Scientist: Which surface of the target, a DUF2624 domain-containing protein, does this nanobody cover?

The target reads: MILIQKIVLQRLNQITANDLLRYAKQYGVSLTSNQAAEVAKLMNGKNVNIFNDAERSRLLKQVEAITSKQTAQTVNDLFNQFTS

The starting nanobody reads: QLQLVETGGGLVKPGGSLRLSCVVSGFPVDVGWMAWVRQAPGKELEWVSDIFAFVGLTYYADSVKGRFTISTDNAKNTLYLQMSSLKPEDTAVYYCARRRVRGGVARDYWGQGTQVTVSS

Folding the sequences together gives this model.
């Protein structure tokens, strides 16, 4: 695991609802406070490894169920910025 | 669409200070690498500083280490370059830049630039 990936995973493990609302605003995607809180719960303290394809895919399906296909695609795009 | 708009350039005496701003639209400033790049008249582009704010990493060219500080204000989606102890050789147009890789192709996005002139 490269150093940057370790830091990304640590930071994502601490992600908050407010972080998610900020990112949604910057991408121009609708996200309610309740949805942000629910998505944050999927990640905060859960040690999800987005560099593992199965874990990433399962997380994105859970995000889609809480929010929308468009929001899940936006989260996927955000994750791609870490894996390039 | 991704937009980068630099401001804050101007005329300053040697030893002075100046803060450049780059307002980013369409993408989070903290997710991915952001850069300051400068070009003095008749010279090649020079990378000045890089930041990946989400992971807390910063890098500086040797020519500016200890004098320049790169940072972000994530709430304002804005990148900054705080310049101190300015020298005539810092005179250049300063660009904020975003590197994006899609499908194995790297692209750099640039603002219009802001002129910094250091002169007595």
């Amino acid at each position: 695991m490269i150093l940057i990936q370790k830091i990304v995973l640590q930071r994502l493990n601490q992600i908050t609802a407010n972080d998610l609302l900020r990112y949604a605003k910057q991408y121009g995607v609708s996200l309610t406070s309740n949805q942000a809180a629910e998505v944050a719960k999927l990640m905060n303290g859960k040690n999800v490894n987005i560099f593992n394809d199965a874990e990433r895919s399962r997380l994105l399906k859970q995000v889609e169920a809480i929010t929308s296909k468009q929001t899940a695609q936006t989260v996927n795009d955000l994750f791609n910025q870490f894996t390039s | 669409q991704l937009q980068l708009v630099e401001t804050g350039g101007g005329l300053v005496k040697p030893g002075g200070s100046l803060r450049l701003s780059c307002v980013v639209s369409g993408f989070p400033v903290d997710v991915g690498w952001m850069a300051w790049v400068r070009q003095a008249p008749g010279k090649e582009l020079e990378w000045v500083s890089d930041i990946f704010a989400f992971v807390g990493l910063t890098y500086y060219a040797d020519s500016v280490k200890g004098r320049f500080t790169i940072s972000t204000d994530n709430a304002k989606n804005t990148l900054y370059l705080q310049m101190s102890s300015l020298k005539p050789e810092d005179t250049a147009v300063y660009y904020c830049a975003r590197r994006r890789v899609r499908g194995g192709v790297a692209r750099d996005y640039w603002g219009q630039g802001t002129q910094v002139t250091v002169s007595s």

Colleague: A mostly helical surface, with nonpolar and aromatic side chains bordered by polar ones. All structures and outcomes here come from computed models of the interface, not from measurement.

Scientist: Start with the nanobody's CDR1 loop. What happens with Phe27 to Pro?

Colleague: Phe27 rests against target Tyr27 and Gln81. Predicted affinity is far lower, and no reliable binding arrangement emerges. Proline removes both the aromatic ring and the backbone NH, and either could matter.

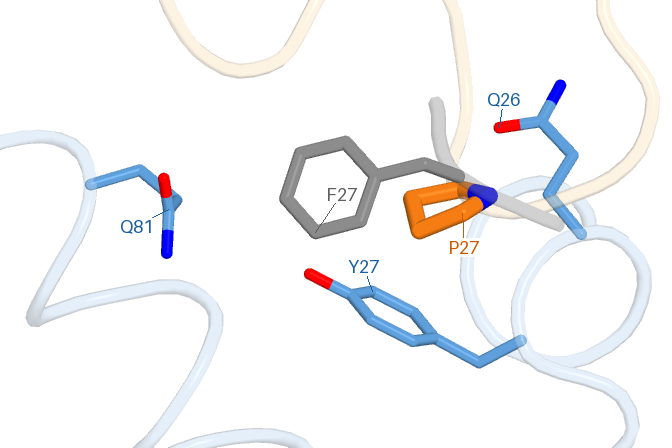
Phe27 to Pro overlaid on the earlier pose near target Gln26, Tyr27 and Gln81, with the old side chain gray, the new orange and target residues blue. These views use one predicted model apiece and draw its polar contacts as dashes; a bond that most other predictions lack is treated as absent in the text.

Scientist: And Gly26 to Pro with Phe54 to Gln?

Colleague: Gly26 grazes target Gln26, while Phe54, in CDR2, contacts target Arg11, Leu12, Tyr23 and Phe82. The pair is predicted to destabilize the complex greatly, leaving its geometry uncertain. A stiffened CDR1 or a polar amide among nonpolar groups could be responsible.

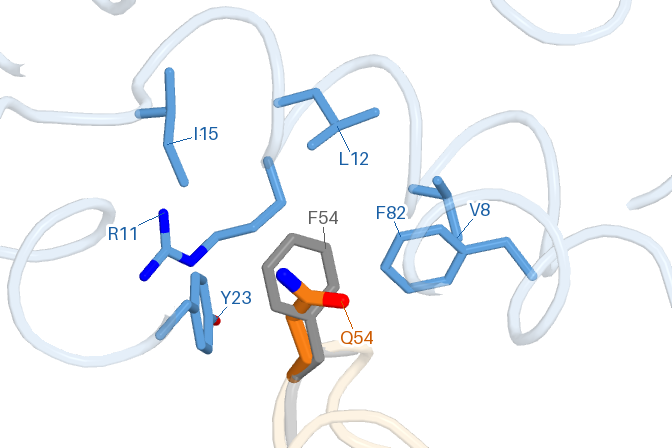
Phe54 to Gln overlaid on the earlier pose near target Arg11, Leu12, Tyr23 and Phe82.

Scientist: What about Val55 to Met?

Colleague: This CDR2 valine touches target Ile7 and Val8. The mutation is predicted to diminish binding. Methionine keeps only the Val8 contact, and binder Leu57 leaves target Ile4, suggesting that the longer chain fits poorly.

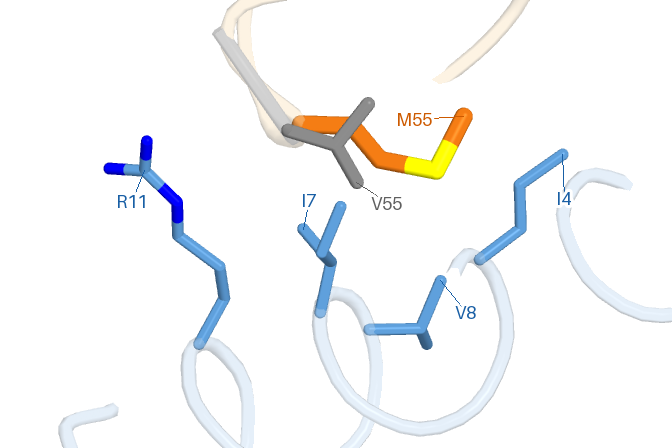
Val55 to Met beside target Ile4, Ile7, Val8 and Arg11.

Scientist: In CDR3, Arg100 to Lys?

Colleague: Arg100 only brushes target Gln81. The swap is predicted to be neutral, so the starting sequence remains the working design. Lysine preserves both the charge and that glancing contact.

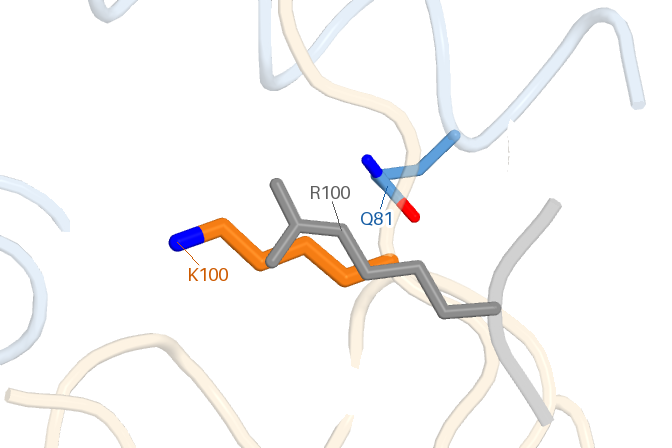
Arg100 to Lys beside target Gln81.

Scientist: How does Phe52 to Glu fare?

Colleague: Phe52, in CDR2, lies against target Phe82. Predicted affinity is lower. Glutamate hardly reaches that ring, and its charge probably suits the nonpolar patch poorly. New contacts from binder Pro28 to target Leu78 and binder Arg98 to target Gln81 do not compensate.

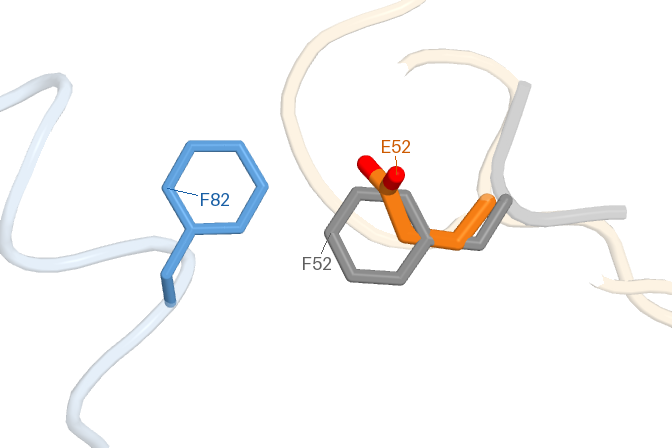
Phe52 to Glu beside target Phe82.

Scientist: Asp30 to Glu together with Val55 to Ala?

Colleague: Asp30, in CDR1, forms a salt bridge with target Arg22 and a hydrogen bond with target Tyr23; Val55 meets target Ile7 and Val8. This variant is predicted to boost binding and becomes the working design. Glu30 keeps aspartate's partners, while Ala55 keeps only Ile7. Binder Phe52 gains target Ile4 and Val8, perhaps because alanine leaves room, and binder Arg98 hydrogen-bonds to target Gln81. Neither mutation can take sole credit.

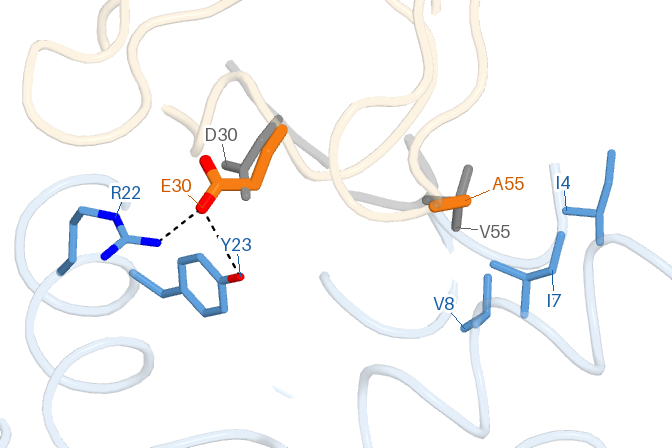
Asp30 to Glu and Val55 to Ala near target Ile7, Val8, Arg22 and Tyr23.

Scientist: What does Asp108 to Tyr do?

Colleague: Asp108, in CDR3, has no lasting target contact. The mutation is predicted to stabilize the complex and is kept. Tyrosine has no lasting contact either, but binder Arg99 now hydrogen-bonds to the backbone of target Thr83 and Ser84. Binder Arg98 and Arg102 lose their bonds to target Gln81 and Asp77, respectively. The effect seems indirect, through loop rearrangement.

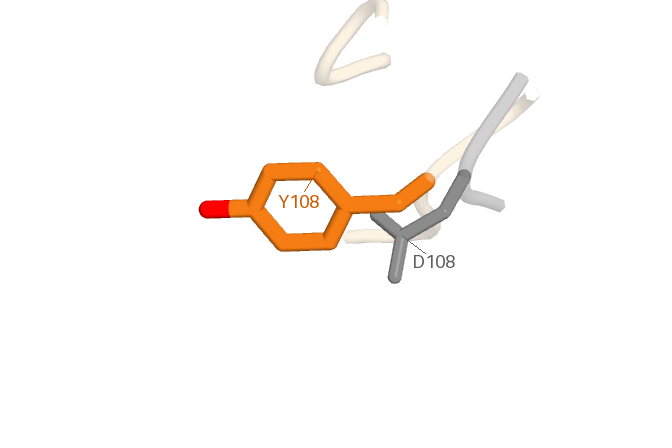
Asp108 to Tyr, with no target residue close enough to draw.

Scientist: Suppose Arg99 and Arg100 both go to Leu?

Colleague: Arg99 holds those backbone groups, and Arg100 now pairs with target Asp77. Predicted affinity is much lower. Leu99 has no steady partner and Leu100 merely skims target Gln81, although binder Arg98 regains its bond there. Losing two polar anchors together is a plausible cause.

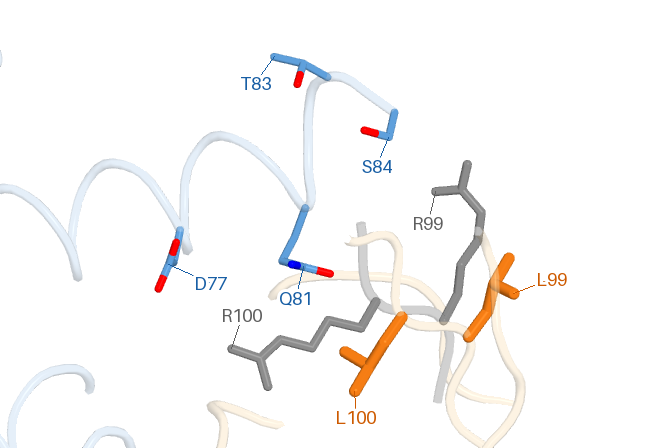
Arg99 to Leu and Arg100 to Leu near target Asp77, Gln81, Thr83 and Ser84.

Scientist: And Phe54 to Leu?

Colleague: The ring sits among target Val8, Arg11, Leu12 and Phe82. This mutation is predicted to be strongly deleterious. Leucine retains only Arg11 and Phe82, and binder Phe52 loses target Val8. Being nonpolar is apparently insufficient without the ring's breadth.

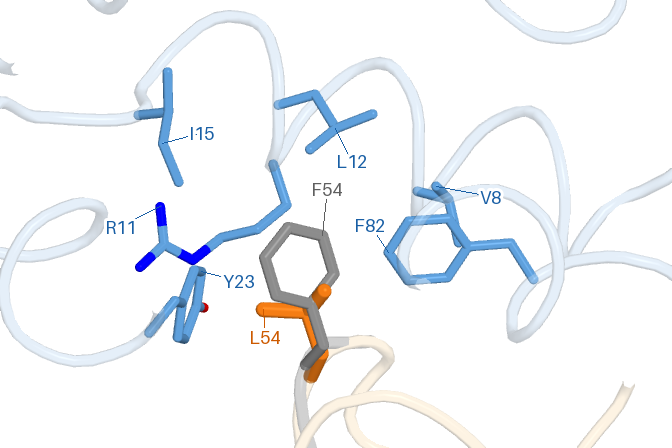
Phe54 to Leu among target Val8, Arg11, Leu12 and Phe82.

Scientist: What about Arg99 to Asn?

Colleague: Arg99 bonds to the backbone at the target's C-terminus. The change is predicted to diminish binding. Asparagine, probably too short to reach that far, only grazes target Gln81, and binder Arg100 loses its salt bridge to target Asp77.

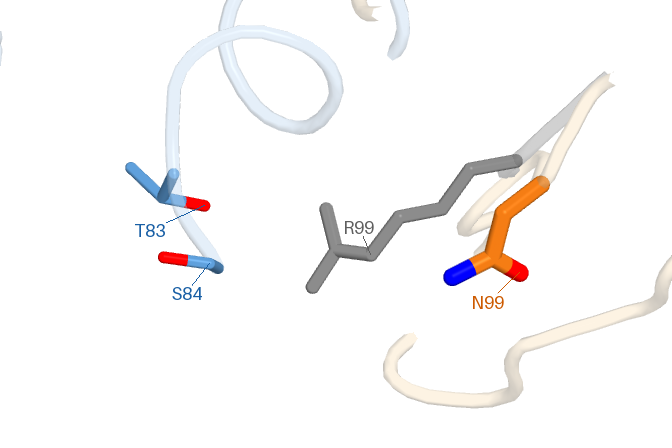
Arg99 to Asn near target Thr83 and Ser84.

Scientist: Glu30 to Gly with Arg100 to Phe?

Colleague: Glu30 engages target Arg22 and Tyr23, and Arg100 pairs with target Asp77. Together the mutations are predicted to destabilize the complex severely. Gly30 loses contact, while Phe100 leans on target Gln81. Binder Asn77 and Arg99 also lose hydrogen bonds. Removing two salt bridges likely contributes, though their shares are unclear.

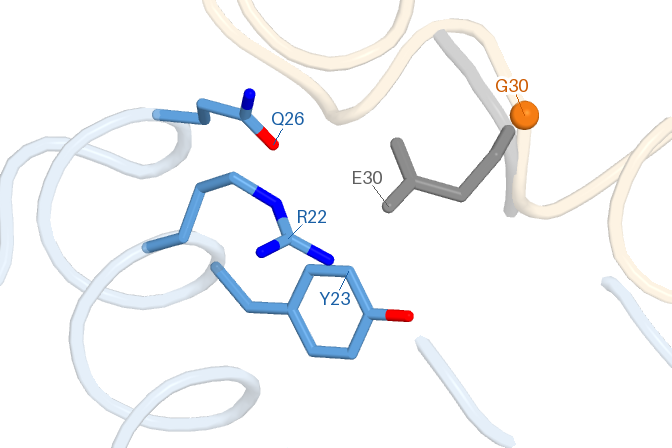
Glu30 to Gly near target Arg22, Tyr23 and Gln26.

Scientist: How about Val29 to Ala, Arg100 to Leu and Val105 to Glu?

Colleague: Neither valine contacts the target steadily; Arg100 has its bridge to target Asp77. Predicted affinity is far higher, making this the working design. Ala29 and Glu105 have no steady partners, and Leu100 just brushes target Gln81. However, binder Gly26 gains a backbone-to-backbone hydrogen bond with target Gln26, and binder Phe27 gains target Asp77 and Leu78, while binder Asn77 and Arg99 each lose a hydrogen bond. CDR1 may settle more closely, but no single mutation can be credited.

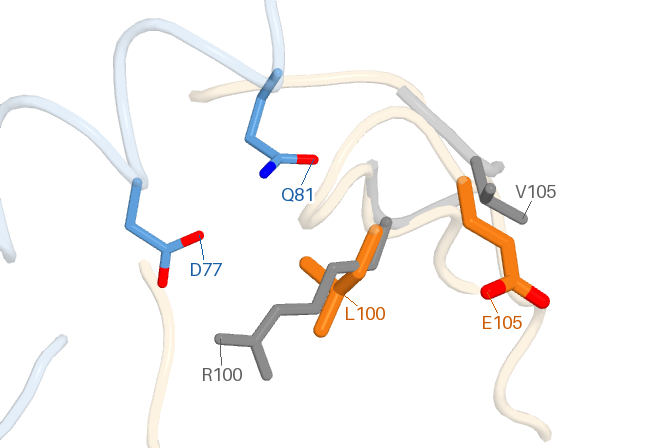
Arg100 to Leu and Val105 to Glu, with target Asp77 and Gln81.

Scientist: Then Glu30 to Asp with Arg102 to Leu?

Colleague: Glu30 now bridges target Arg11 and Arg22, and Arg102 pairs with target Asp77. The variant is predicted to diminish binding sharply. Asp30 keeps Arg22 but misses Arg11, and Leu102 disengages. Binder Gly26, Phe27 and Phe54 each lose a contact too. The missing charge at binder position 102 may matter, but this pair cannot isolate it.

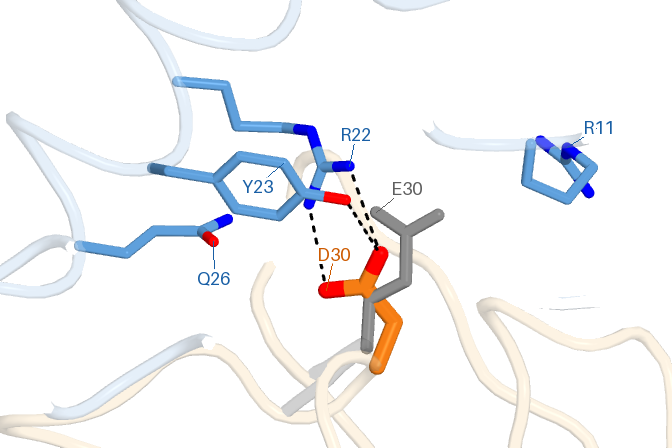
Glu30 to Asp near target Arg11, Arg22 and Tyr23.

Scientist: What of Val31 to Tyr, Phe54 to Met and Arg102 to His?

Colleague: Val31 nestles among target Tyr23, Leu78, Gln81 and Phe82. Phe54 fills the neighboring nonpolar patch, and Arg102 holds target Asp77. The combination is predicted to be highly deleterious, with no dependable docking arrangement. Crowding, a lost ring and a lost salt bridge are all possible causes.

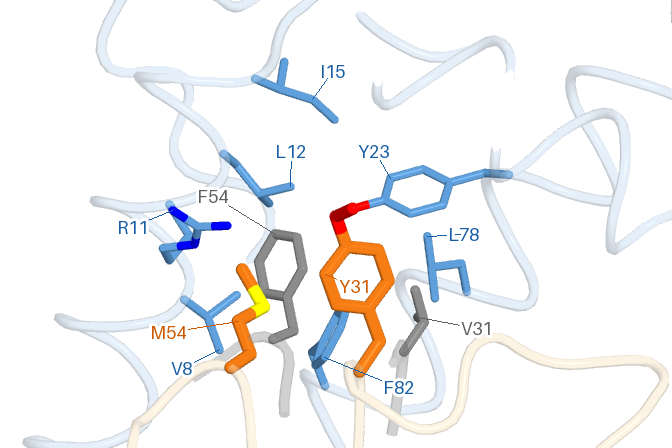
Phe54 to Met and Val31 to Tyr overlaid on the earlier pose near target Leu12, Tyr23, Leu78 and Phe82.

Scientist: And Phe52 to Tyr with Ala55 to Val?

Colleague: Phe52 contacts target Ile4, Val8 and Phe82, while Ala55 skims target Ile7 and Val8. Predicted affinity is about unchanged, and the working design stays. Tyr52 loses steady contact and binder Phe54 leaves target Tyr23, but Val55 presses against Ile7 and Val8, possibly compensating.

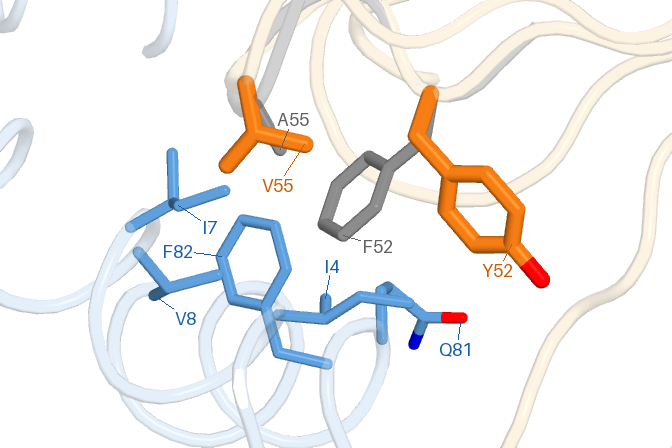
Phe52 to Tyr and Ala55 to Val near target Ile4, Ile7, Val8 and Phe82.

Scientist: What does Glu30 to Asp do alone?

Colleague: Glu30 engages target Arg11, Arg22 and Tyr23. Shortening it is predicted to be neutral, so glutamate stays. Aspartate keeps Arg22 and Tyr23, while binder Phe54 loses target Ile15. The Arg11 bridge thus seems dispensable, which points to Arg102 to Leu in the earlier pair's decline.

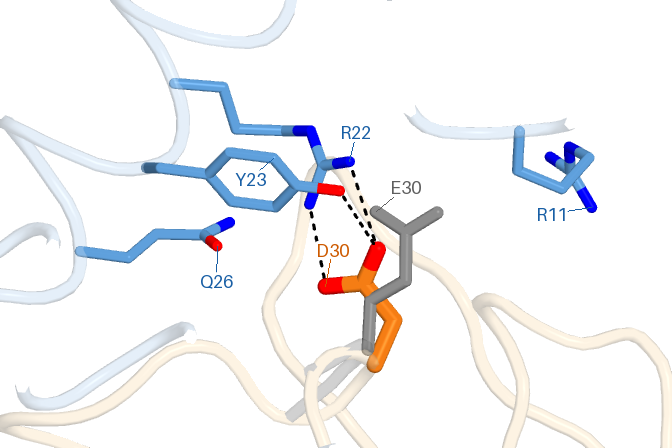
Glu30 to Asp beside target Arg11, Arg22 and Tyr23.

Scientist: Glu30 to Phe with Leu100 to Tyr?

Colleague: Glu30 has those same partners, and Leu100 lightly touches target Gln81. Predicted affinity is far lower. Phe30 rests on target Tyr23 without any of glutamate's polar bonds, and binder Gly26 and Phe27 lose contacts. Tyr100 hydrogen-bonds to target Asp77 and lies against Gln81, apparently too little to offset the losses in CDR1.

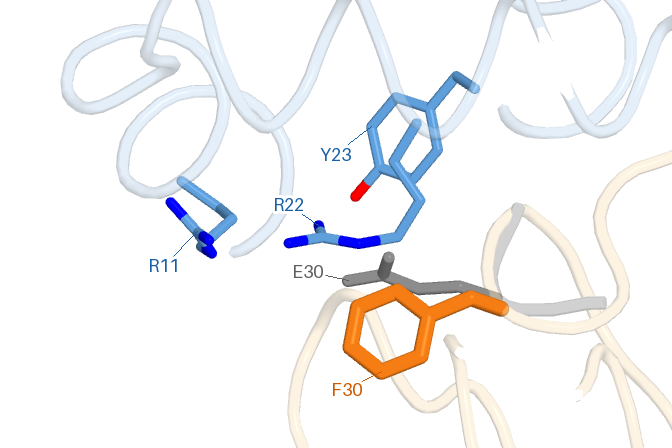
Glu30 to Phe near target Arg11, Arg22 and Tyr23.

Scientist: Which design comes out best overall?

Colleague: The one carrying Val29 to Ala, Asp30 to Glu, Val55 to Ala, Arg100 to Leu, Val105 to Glu and Asp108 to Tyr. Its predicted affinity is far higher than the start's, with a confidently modelled interface.

Its sequence is: QLQLVETGGGLVKPGGSLRLSCVVSGFPAEVGWMAWVRQAPGKELEWVSDIFAFAGLTYYADSVKGRFTISTDNAKNTLYLQMSSLKPEDTAVYYCARRLVRGGEARYYWGQGTQVTVSS

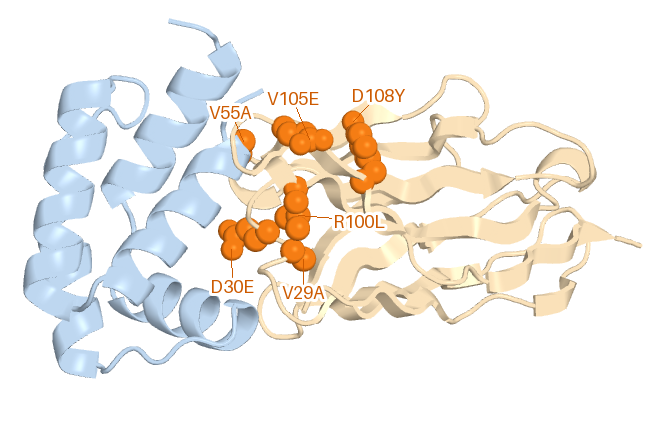
The final complex, with the target pale blue, the binder pale orange and side chains that differ from the start as orange spheres.

Scientist: So what does this target want from a binder?

Colleague: The predictions favor a nonpolar center: binder Phe54 against target Val8, Leu12 and Phe82, with binder Phe27, Pro28 and Val31 covering target Tyr23, Tyr27 and Leu78. Around it, they favor either acidic residue at binder position 30 for target Arg22 and Tyr23, binder Arg99 for the target's terminal backbone, and probably binder Arg102 for target Asp77. Residues outside the interface may help position the loops. In the binder, the predictions argue against proline at 27, glutamate at 52, methionine at 55, and giving up the ring at 54.